A methionine on one helix of cofilin, flanked by other nonpolar residues and by lysines, lies at the centre of the site examined here. The target is the non-muscle isoform of this actin-binding protein, and the binder is a 67-residue, three-helix miniprotein. Nothing is measured: all structures and all effects on binding are model predictions.

Target: MKVRKSSTPEEVKKRKKAVLFCLGEGKKNIILEDGKYILVCDVGQTVDEPYATFVKMLPDKDCRYALYDATYETKESKKEDLVFIFWAPECAPLKSKMIYASSKDAIKKKLTGIKHELQANCYEEVKDRCTLAEKLGGSAVISLEGKPL

Starting binder: SNIFNDEKSKYYKEFKELAEEFAKGFNEDAAKILMSIDIEKLTAEEFEDLLEELREILEELKEMKKQ

Predicted complex (target, then binder):
Amino acid sequence: MKVRKSSTPEEVKKRKKAVLFCLGEGKKNIILEDGKYILVCDVGQTVDEPYATFVKMLPDKDCRYALYDATYETKESKKEDLVFIFWAPECAPLKSKMIYASSKDAIKKKLTGIKHELQANCYEEVKDRCTLAEKLGGSAVISLEGKPL
Amino acid sequence: SNIFNDEKSKYYKEFKELAEEFAKGFNEDAAKILMSIDIEKLTAEEFEDLLEELREILEELKEMKKQ
């Protein structure tokens, strides 16, 4: 939970639940993908299932990185952890897979607060809530995004 | 000895060297992608094309790293 003293109502409304990164034009750098995000304030309003909505943003024939701010529960507490996701679908071009795989560590170093990393190669794998739960805490995780596993 | 067979042997050597360069210069995940390619089923022309593509990718990555 953010400290209220340093967070205005406008900053809270802009907080991201999920974002995607992609290669920029000219394929020279990794950039935040315009228009591909979920706002925290929309969860429970216009976005009922934020993880499913996030998965739908992933292209079937190209790679992406993503940050997903996962809310989950164990028997002892409710937790919120930032997950770095490397989306590398099997149908992505070899060039895309190589550039994204090779650049992964460099971009992770520029991002703060990552607690977990997930790589996914197909929609069946990434949309399985158990795949995400395993990375967050394995069998200790009893719910994701307010819904039981 | 068959000189064309020697040509494909040079392709295998270069492929392995490129995979090692991706691993050392960036990370093991990139090298694992390369090692998953069934290169034994490639024609000599397909193999040469793959190597050219990998060399180009490596140069692009080196330029990105300088940024």
């Amino acid at each position: 939970m953010k400290v209220r003293k340093s967070s205005t109502p406008e900053e809270v409304k802009k907080r991201k639940k999920a974002v995607l990164f992609c290669l920029g034009e000219g394929k020279k750098n990794i950039i935040l993908e315009d228009g591909k995000y979920i706002l925290v304030c929309d969860v429970g309003q216009t976005v009922d299932e934020p993880y499913a909505t996030f998965v739908k943003m992933l292209p079937d024939k190209d790679c992406r990185y993503a940050l997903y701010d996962a809310t989950y529960e164990t028997k002892e507490s409710k937790k919120e952890d930032l997950v770095f996701i490397f989306w590398a679908p099997e149908c992505a071009p070899l060039k895309s897979k190589m550039i994204y795989a090779s650049s992964k560590d460099a971009i992770k170093k520029k991002l703060t607060g990552i607690k977990h990393e997930l790589q996914a190669n197909c929609y069946e794998e990434v949309k399985d809530r158990c795949t995400l739960a395993e990375k967050l805490g394995g069998s200790a995780v009893i719910s994701l995004e307010g819904k039981p596993l | 000895s068959n000189i064309f067979n020697d040509e494909k042997s040079k392709y295998y050597k270069e492929f392995k060297e490129l995979a090692e360069e991706f691993a050392k210069g960036f990370n093991e995940d990139a090298a694992k992608i390369l090692m998953s390619i069934d290169i034994e089923k490639l024609t000599a022309e397909e193999f040469e094309d793959l190597l050219e593509e990998l060399r180009e990718i490596l140069e692009e990555l080196k330029e990105m790293k300088k940024q």

Residues numbered above 67 belong to the target, and the rest to the binder unless stated otherwise. Initially, F22, I33, L34 and I57 surround the methionine, M98, while F26, A30 and L61 meet S102. N27 hydrogen-bonds to the A101 backbone, and D29 and E60 form salt bridges with K104 and K95, respectively. Each design is compared with its parent, the best sequence up to that point.

In design 1, K13A+L61I behaves in the model as a compromised binder. Position 13, in helix 1, has no stable target contact with either side chain. In helix 3, I61 keeps leucine's contacts with I99 and S102, but A30 loses S102. Branching nearer the backbone may disturb the local fit.

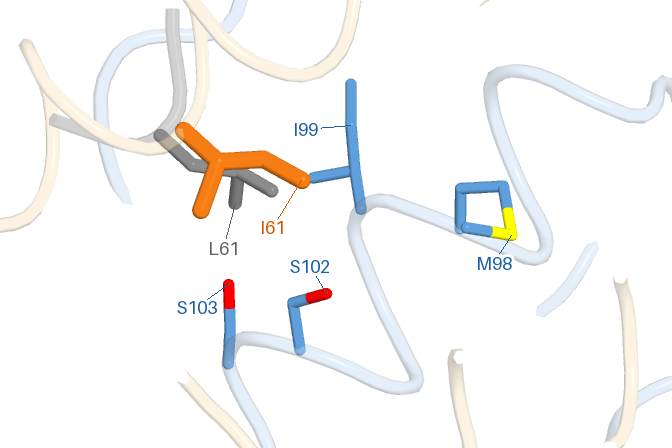
L61I near target M98, I99 and S102, with the old side chain gray, the new one orange and target residues blue. Only one of the repeated predictions is pictured each time, with dashes for its possible hydrogen bonds; the text follows the consensus of the predictions, so the two can differ.

Incorporating F26L+A30V (design 2) is predicted to reduce affinity sharply. The leucine in helix 1 loses the contact that phenylalanine makes with S102, while the valine in helix 2 adds M98 and A101. Extra contacts need not mean a better fit, and valine may crowd a space suited to alanine.

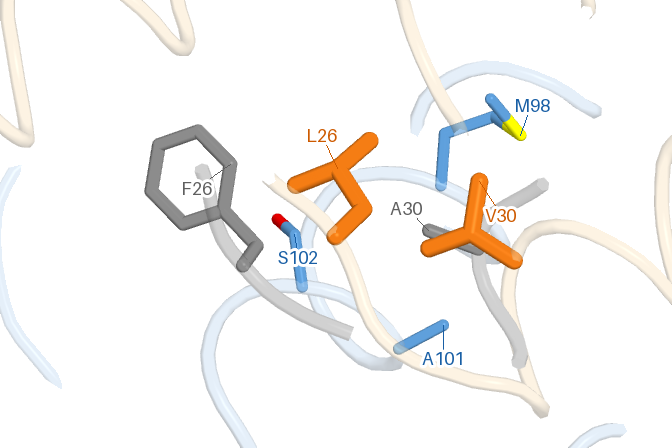
F26L+A30V beside target M98, A101 and S102.

The I33V+L54I variant (design 3), modelled with the target, is seemingly a stronger binder. V33 in helix 2 rests on K97 and M98 as isoleucine does, and position 54 in helix 3 still only grazes L94. These unchanged contacts do not explain the gain. Both edits are carried forward, and in this new parent A30 also touches A101 and N27 also hydrogen-bonds to D105.

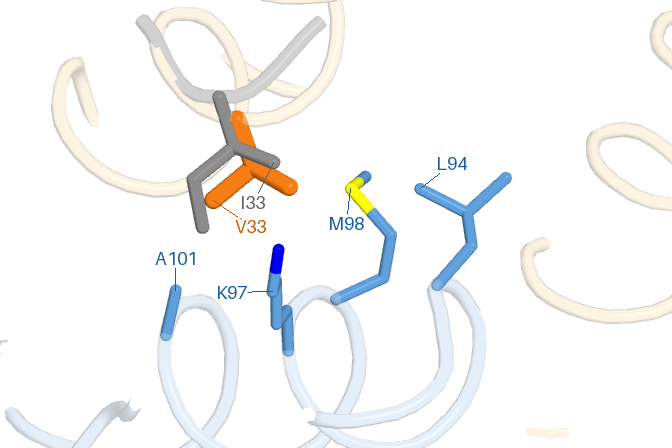
I33V beside target L94, K97, M98 and A101.

If the binder takes on A30V+K65R (design 4), its engagement will likely be severely impaired. Position 65 stays clear of the target. V30 reaches M98, but F26 leaves S102, N27 loses both hydrogen bonds, and D29 comes close to the like-charged D105. The added bulk plausibly displaces the neighbouring loop.

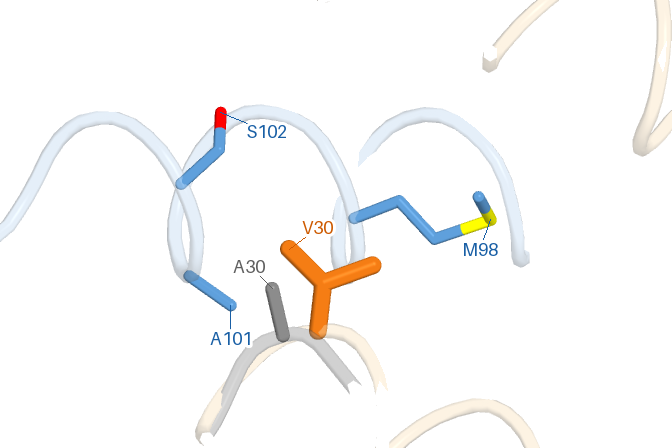
A30V against target M98, A101 and S102.

F26L+V33E (design 5) likely makes a much looser binder. L26 again loses S102, and E33 keeps K97 but exchanges packing on M98 for a hydrogen bond to Q119. N27 trades its usual hydrogen bonds for one to the S102 backbone. A carboxylate is probably a poor substitute for nonpolar cover beside methionine, although F26L may also contribute.

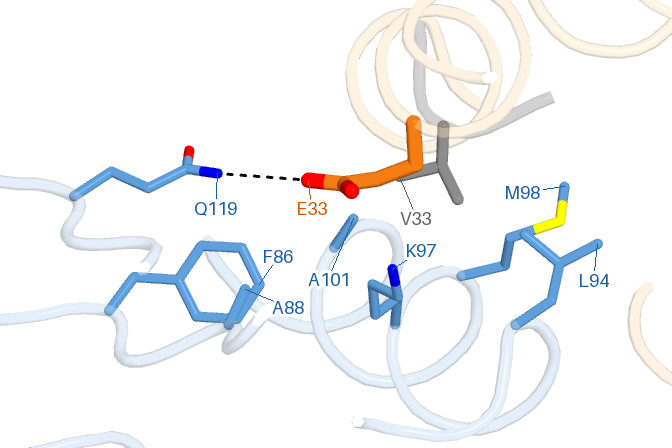
V33E near target K97, M98 and Q119.

Variant F26L+N27R (design 6) behaves computationally as a badly compromised binder. In the loop after helix 1, R27 lies against S102 without the hydrogen bonds to A101 and D105, and both L26 and A30 lose their target contacts. Arginine could in principle pair with D105, but seems too long to replace the compact amide.

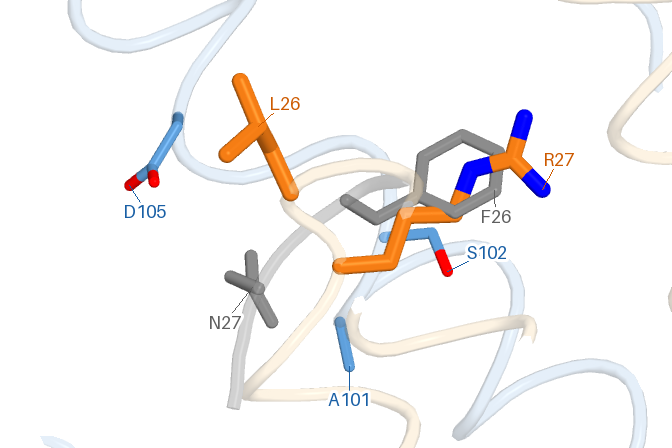
F26L+N27R near target A101, S102 and D105.

Incorporating I57T+K65R (design 7) is expected to boost affinity. T57 in helix 3 retains packing on K95 and M98 and adds a hydrogen bond to K95, while I54 now reaches M98. R65 makes no stable contact. Threonine, with both a methyl and a hydroxyl, plausibly suits this border between nonpolar and charged surface. Both edits enter the parent.

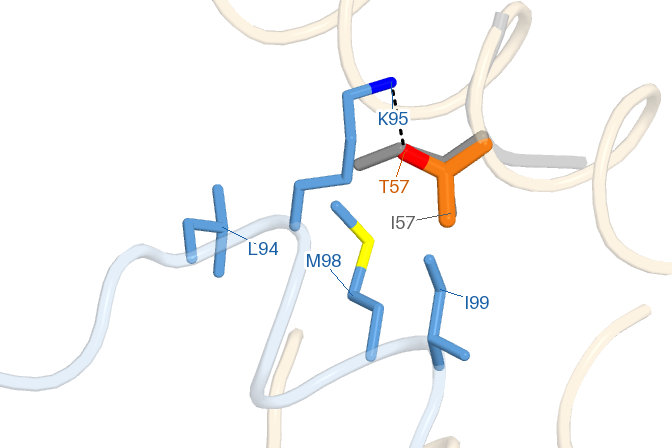
I57T beside target L94, K95, M98 and I99.

The modelled E28Q+L61I variant (design 8) appears to be a weaker binder. Position 28 in helix 2 remains out of contact. I61 and L58 gain M98 and F22 gains S102, but A30 leaves S102 and N27 no longer packs against D105. The loss at A30 echoes design 1, suggesting that isoleucine alters how the binder sits.

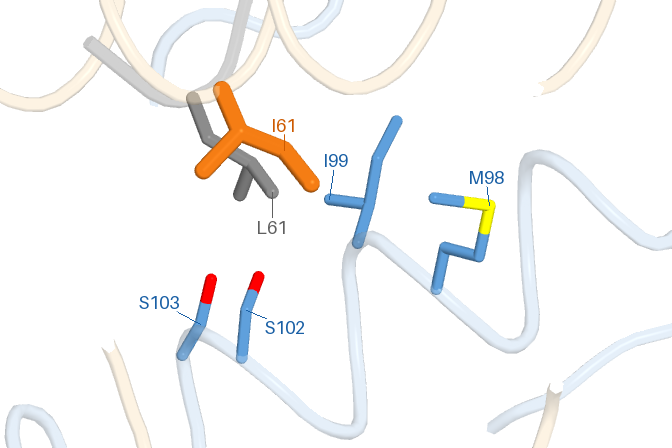
L61I against target M98, I99 and S102.

With A30V+E40D (design 9), engagement will likely be impaired. Neither acid at loop position 40 contacts the target. V30 adds M98, but the F26 contact and both N27 hydrogen bonds disappear, and D29 approaches D105. This repeat of the pattern in design 4, with a different partner edit, points to the valine.

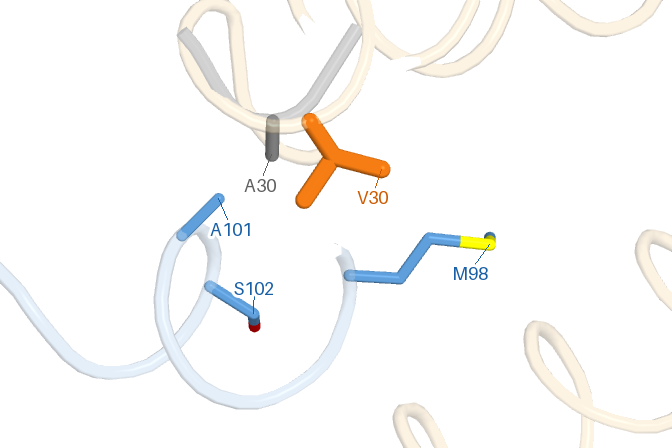
A30V beside target M98, A101 and S102.

F26L+L61I (design 10) likely makes the binder looser than its parent. Here L26 keeps S102, I61 adds M98, and R65 hydrogen-bonds to the S102 backbone. N27, however, loses its hold on A101 and D105, which may outweigh those gains.

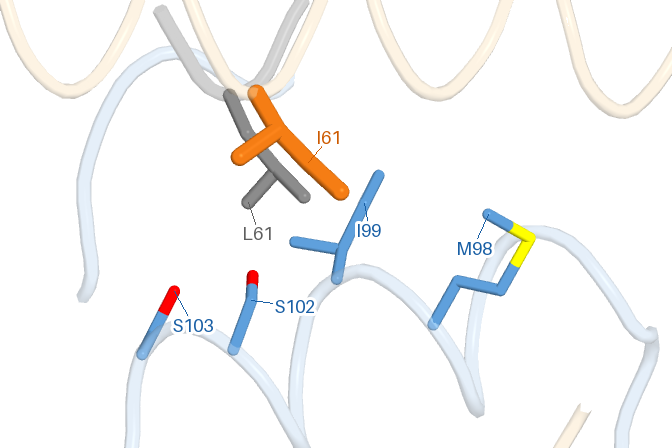
L61I near target M98, I99, S102 and S103.

Variant K16A+A30V (design 11) behaves in the model as a severely compromised binder. Position 16 in helix 1 is away from the interface before and after. V30 again adds M98 as F26 and the N27 hydrogen bonds let go and D29 nears D105, consistent with too little room at position 30.

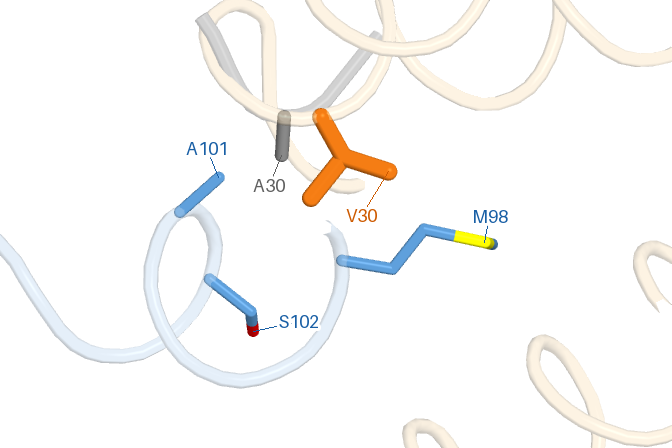
A30V facing target M98, A101 and S102.

Incorporating A30V+L61I (design 12) is predicted to reduce affinity greatly. Both new side chains add M98 to their existing contacts, yet the same losses at F26 and N27 follow, as does the approach of D29 to D105. More packing on the methionine apparently cannot compensate.

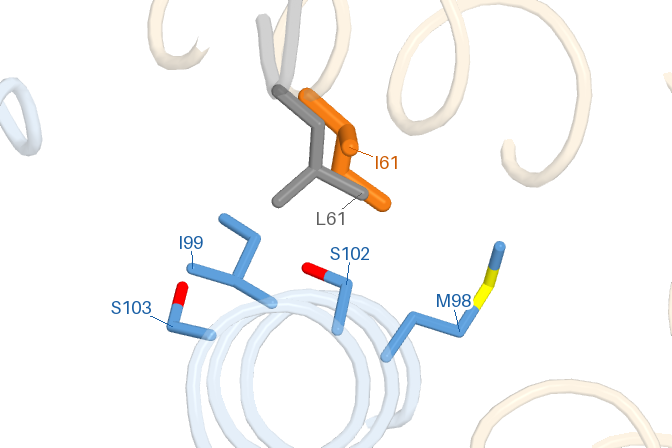
L61I alongside target M98, I99 and S102.

The F22N+L61I variant (design 13), as modelled, seems a far weaker binder. N22 in helix 1 loses the contact that the aromatic ring makes with M98. I61 and L58 gain M98, but N27 loses D105 and A30 loses A101. A small polar amide probably cannot replace the ring's nonpolar surface.

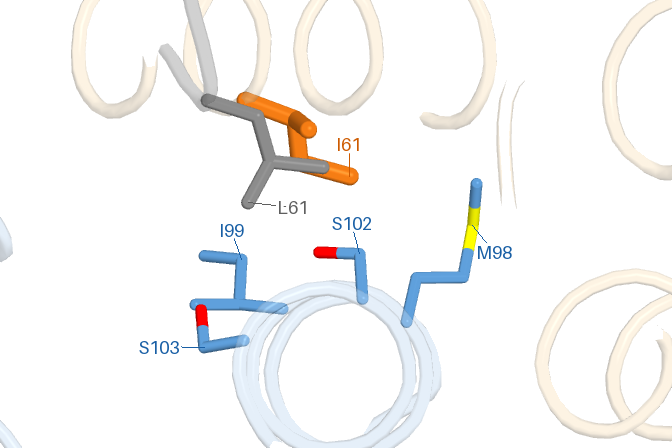
L61I among target M98, I99, S102 and S103.

If the binder takes on F26S+L50Y (design 14), its engagement will likely be greatly impaired. S26 scarcely reaches S102, whereas Y50 in helix 3 packs on L94, which leucine only brushes. E53 gains a hydrogen bond to the K95 backbone, but T57 loses its own bond to K95. Removing the ring at 26 may leave a gap, although the tyrosine could also be responsible.

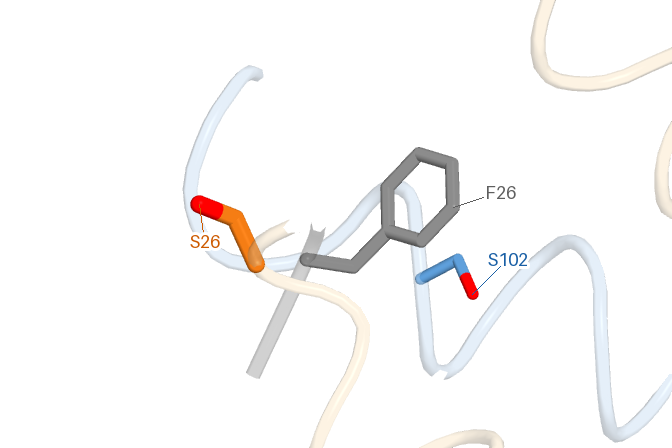
F26S beside target S102.

K8A+T57I (design 15) likely yields a looser binder. Position 8 has no stable target contact in either form. Restoring I57 adds packing on L94 but removes the hydrogen bond to K95, and I54 leaves M98. Because R65 is retained, this supports threonine as the useful edit in design 7, though K8A prevents a clean test.

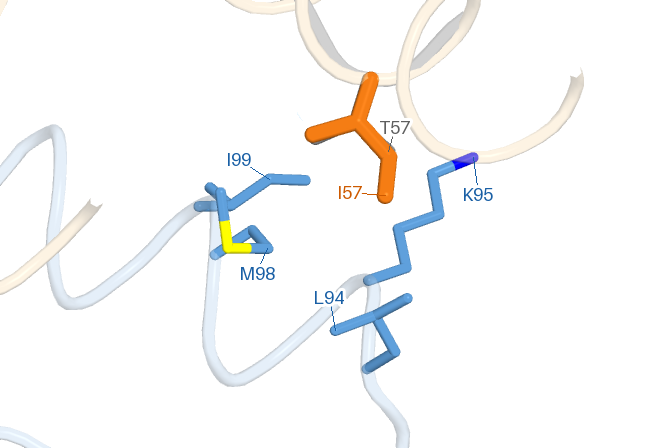
T57I near target L94, K95, M98 and I99.

Variant F26I+L61T (design 16) behaves computationally as a heavily compromised binder. I26 still meets S102, but the shorter T61 hardly reaches I99 or S102. The hydrogen bonds from N27 to D105 and from T57 to K95 are lost, and D29 nears D105. Threonine seems too small and polar to fill the space held by leucine.

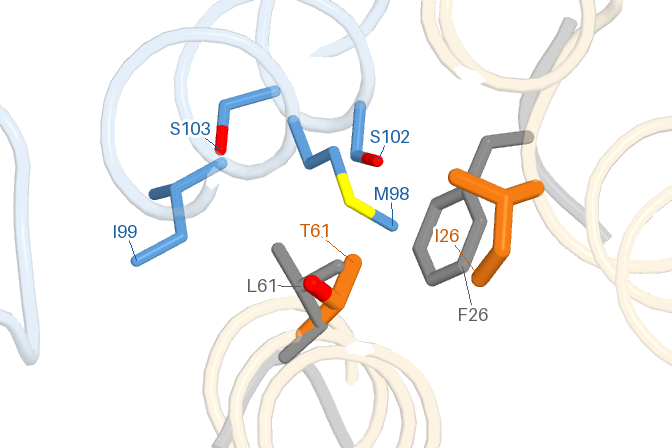
F26I+L61T near target M98, I99 and S102.

Incorporating F26L+M64Y (design 17) is expected to reduce affinity sharply. In the parent, F26 covers S102, and M64 near the end of helix 3 lies on I99 and target K28. The variant cannot be placed reliably on the target, so its contacts offer no explanation.

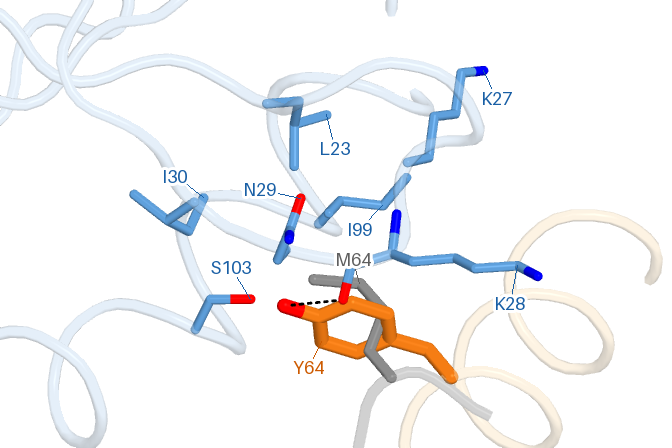
M64Y near target L23, K28 and I99.

The modelled F22S+L61Y variant (design 18) is seemingly a much weaker binder. S22 only skims M98, and Y61 holds neither I99 nor S102. The binder shifts, with F26 moving onto M98 and N27 leaving A101 and D105 for S102. Shrinking one nonpolar side chain while enlarging another probably spoils the match between the surfaces.

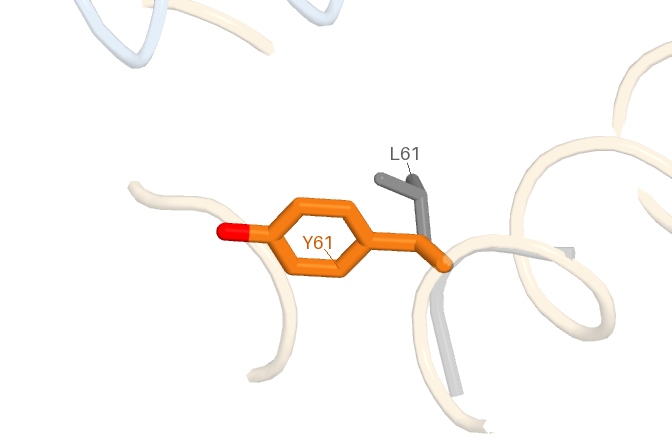
L61Y with the old binder laid onto the new pose, where no target residue is close enough to be drawn.

With N27R+E53Y (design 19), engagement will likely be severely impaired. The edits replace the asparagine bonded to A101 and D105, and a helix 3 glutamate that lightly touches L94, K95 and M98. No trustworthy binding arrangement emerges, leaving the cause unresolved, although design 6 also fares badly with R27.

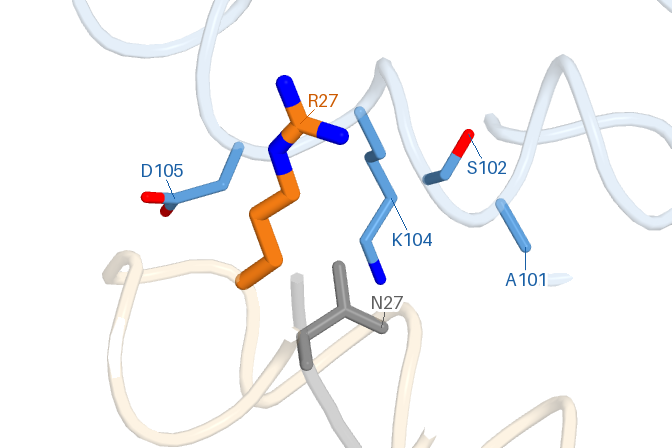
N27R near target A101, S102, K104 and D105.

The best design overall is design 7, which carries I33V+L54I+I57T+K65R. It has a confidently modelled interface and is predicted to bind better than the starting sequence.

Final binder: SNIFNDEKSKYYKEFKELAEEFAKGFNEDAAKVLMSIDIEKLTAEEFEDLLEEIRETLEELKEMRKQ

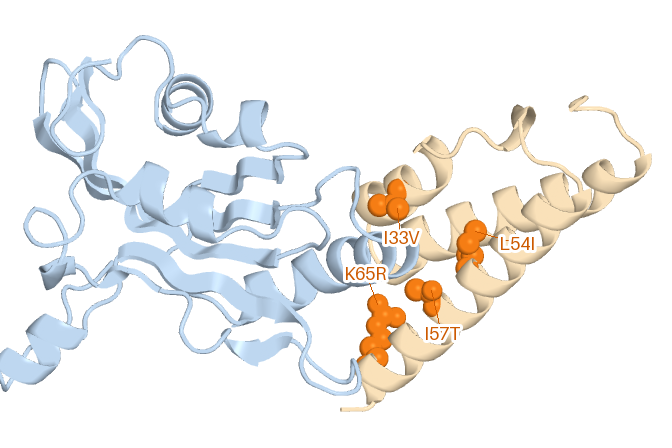
The whole final complex, with the target pale blue, the binder pale orange and the side chains that differ from the start as orange spheres.

The predictions favor a close-fitting nonpolar surface around M98, supplied by F22, V33, L34 and I54, with I37 on L94 and M64 on I99 and target K28. Around S102 they favor an aromatic ring at 26, a residue as small as alanine at 30, and leucine at 61. At the edges they favor a compact amide at 27 for A101 and D105, and threonine at 57 for K95. The salt bridges from D29 to K104 and from E60 to K95 are present in both the starting and final designs, but neither binder residue is varied.

Because every edit comes paired with another, preferences at single positions remain inferences. The predictions disfavor extra bulk at 30, loss of the ring at 22 or 26, arginine at 27, glutamate at 33, and isoleucine, threonine or tyrosine at 61. Above all, they disfavor added packing that costs N27 its hydrogen bonds or brings D29 toward D105.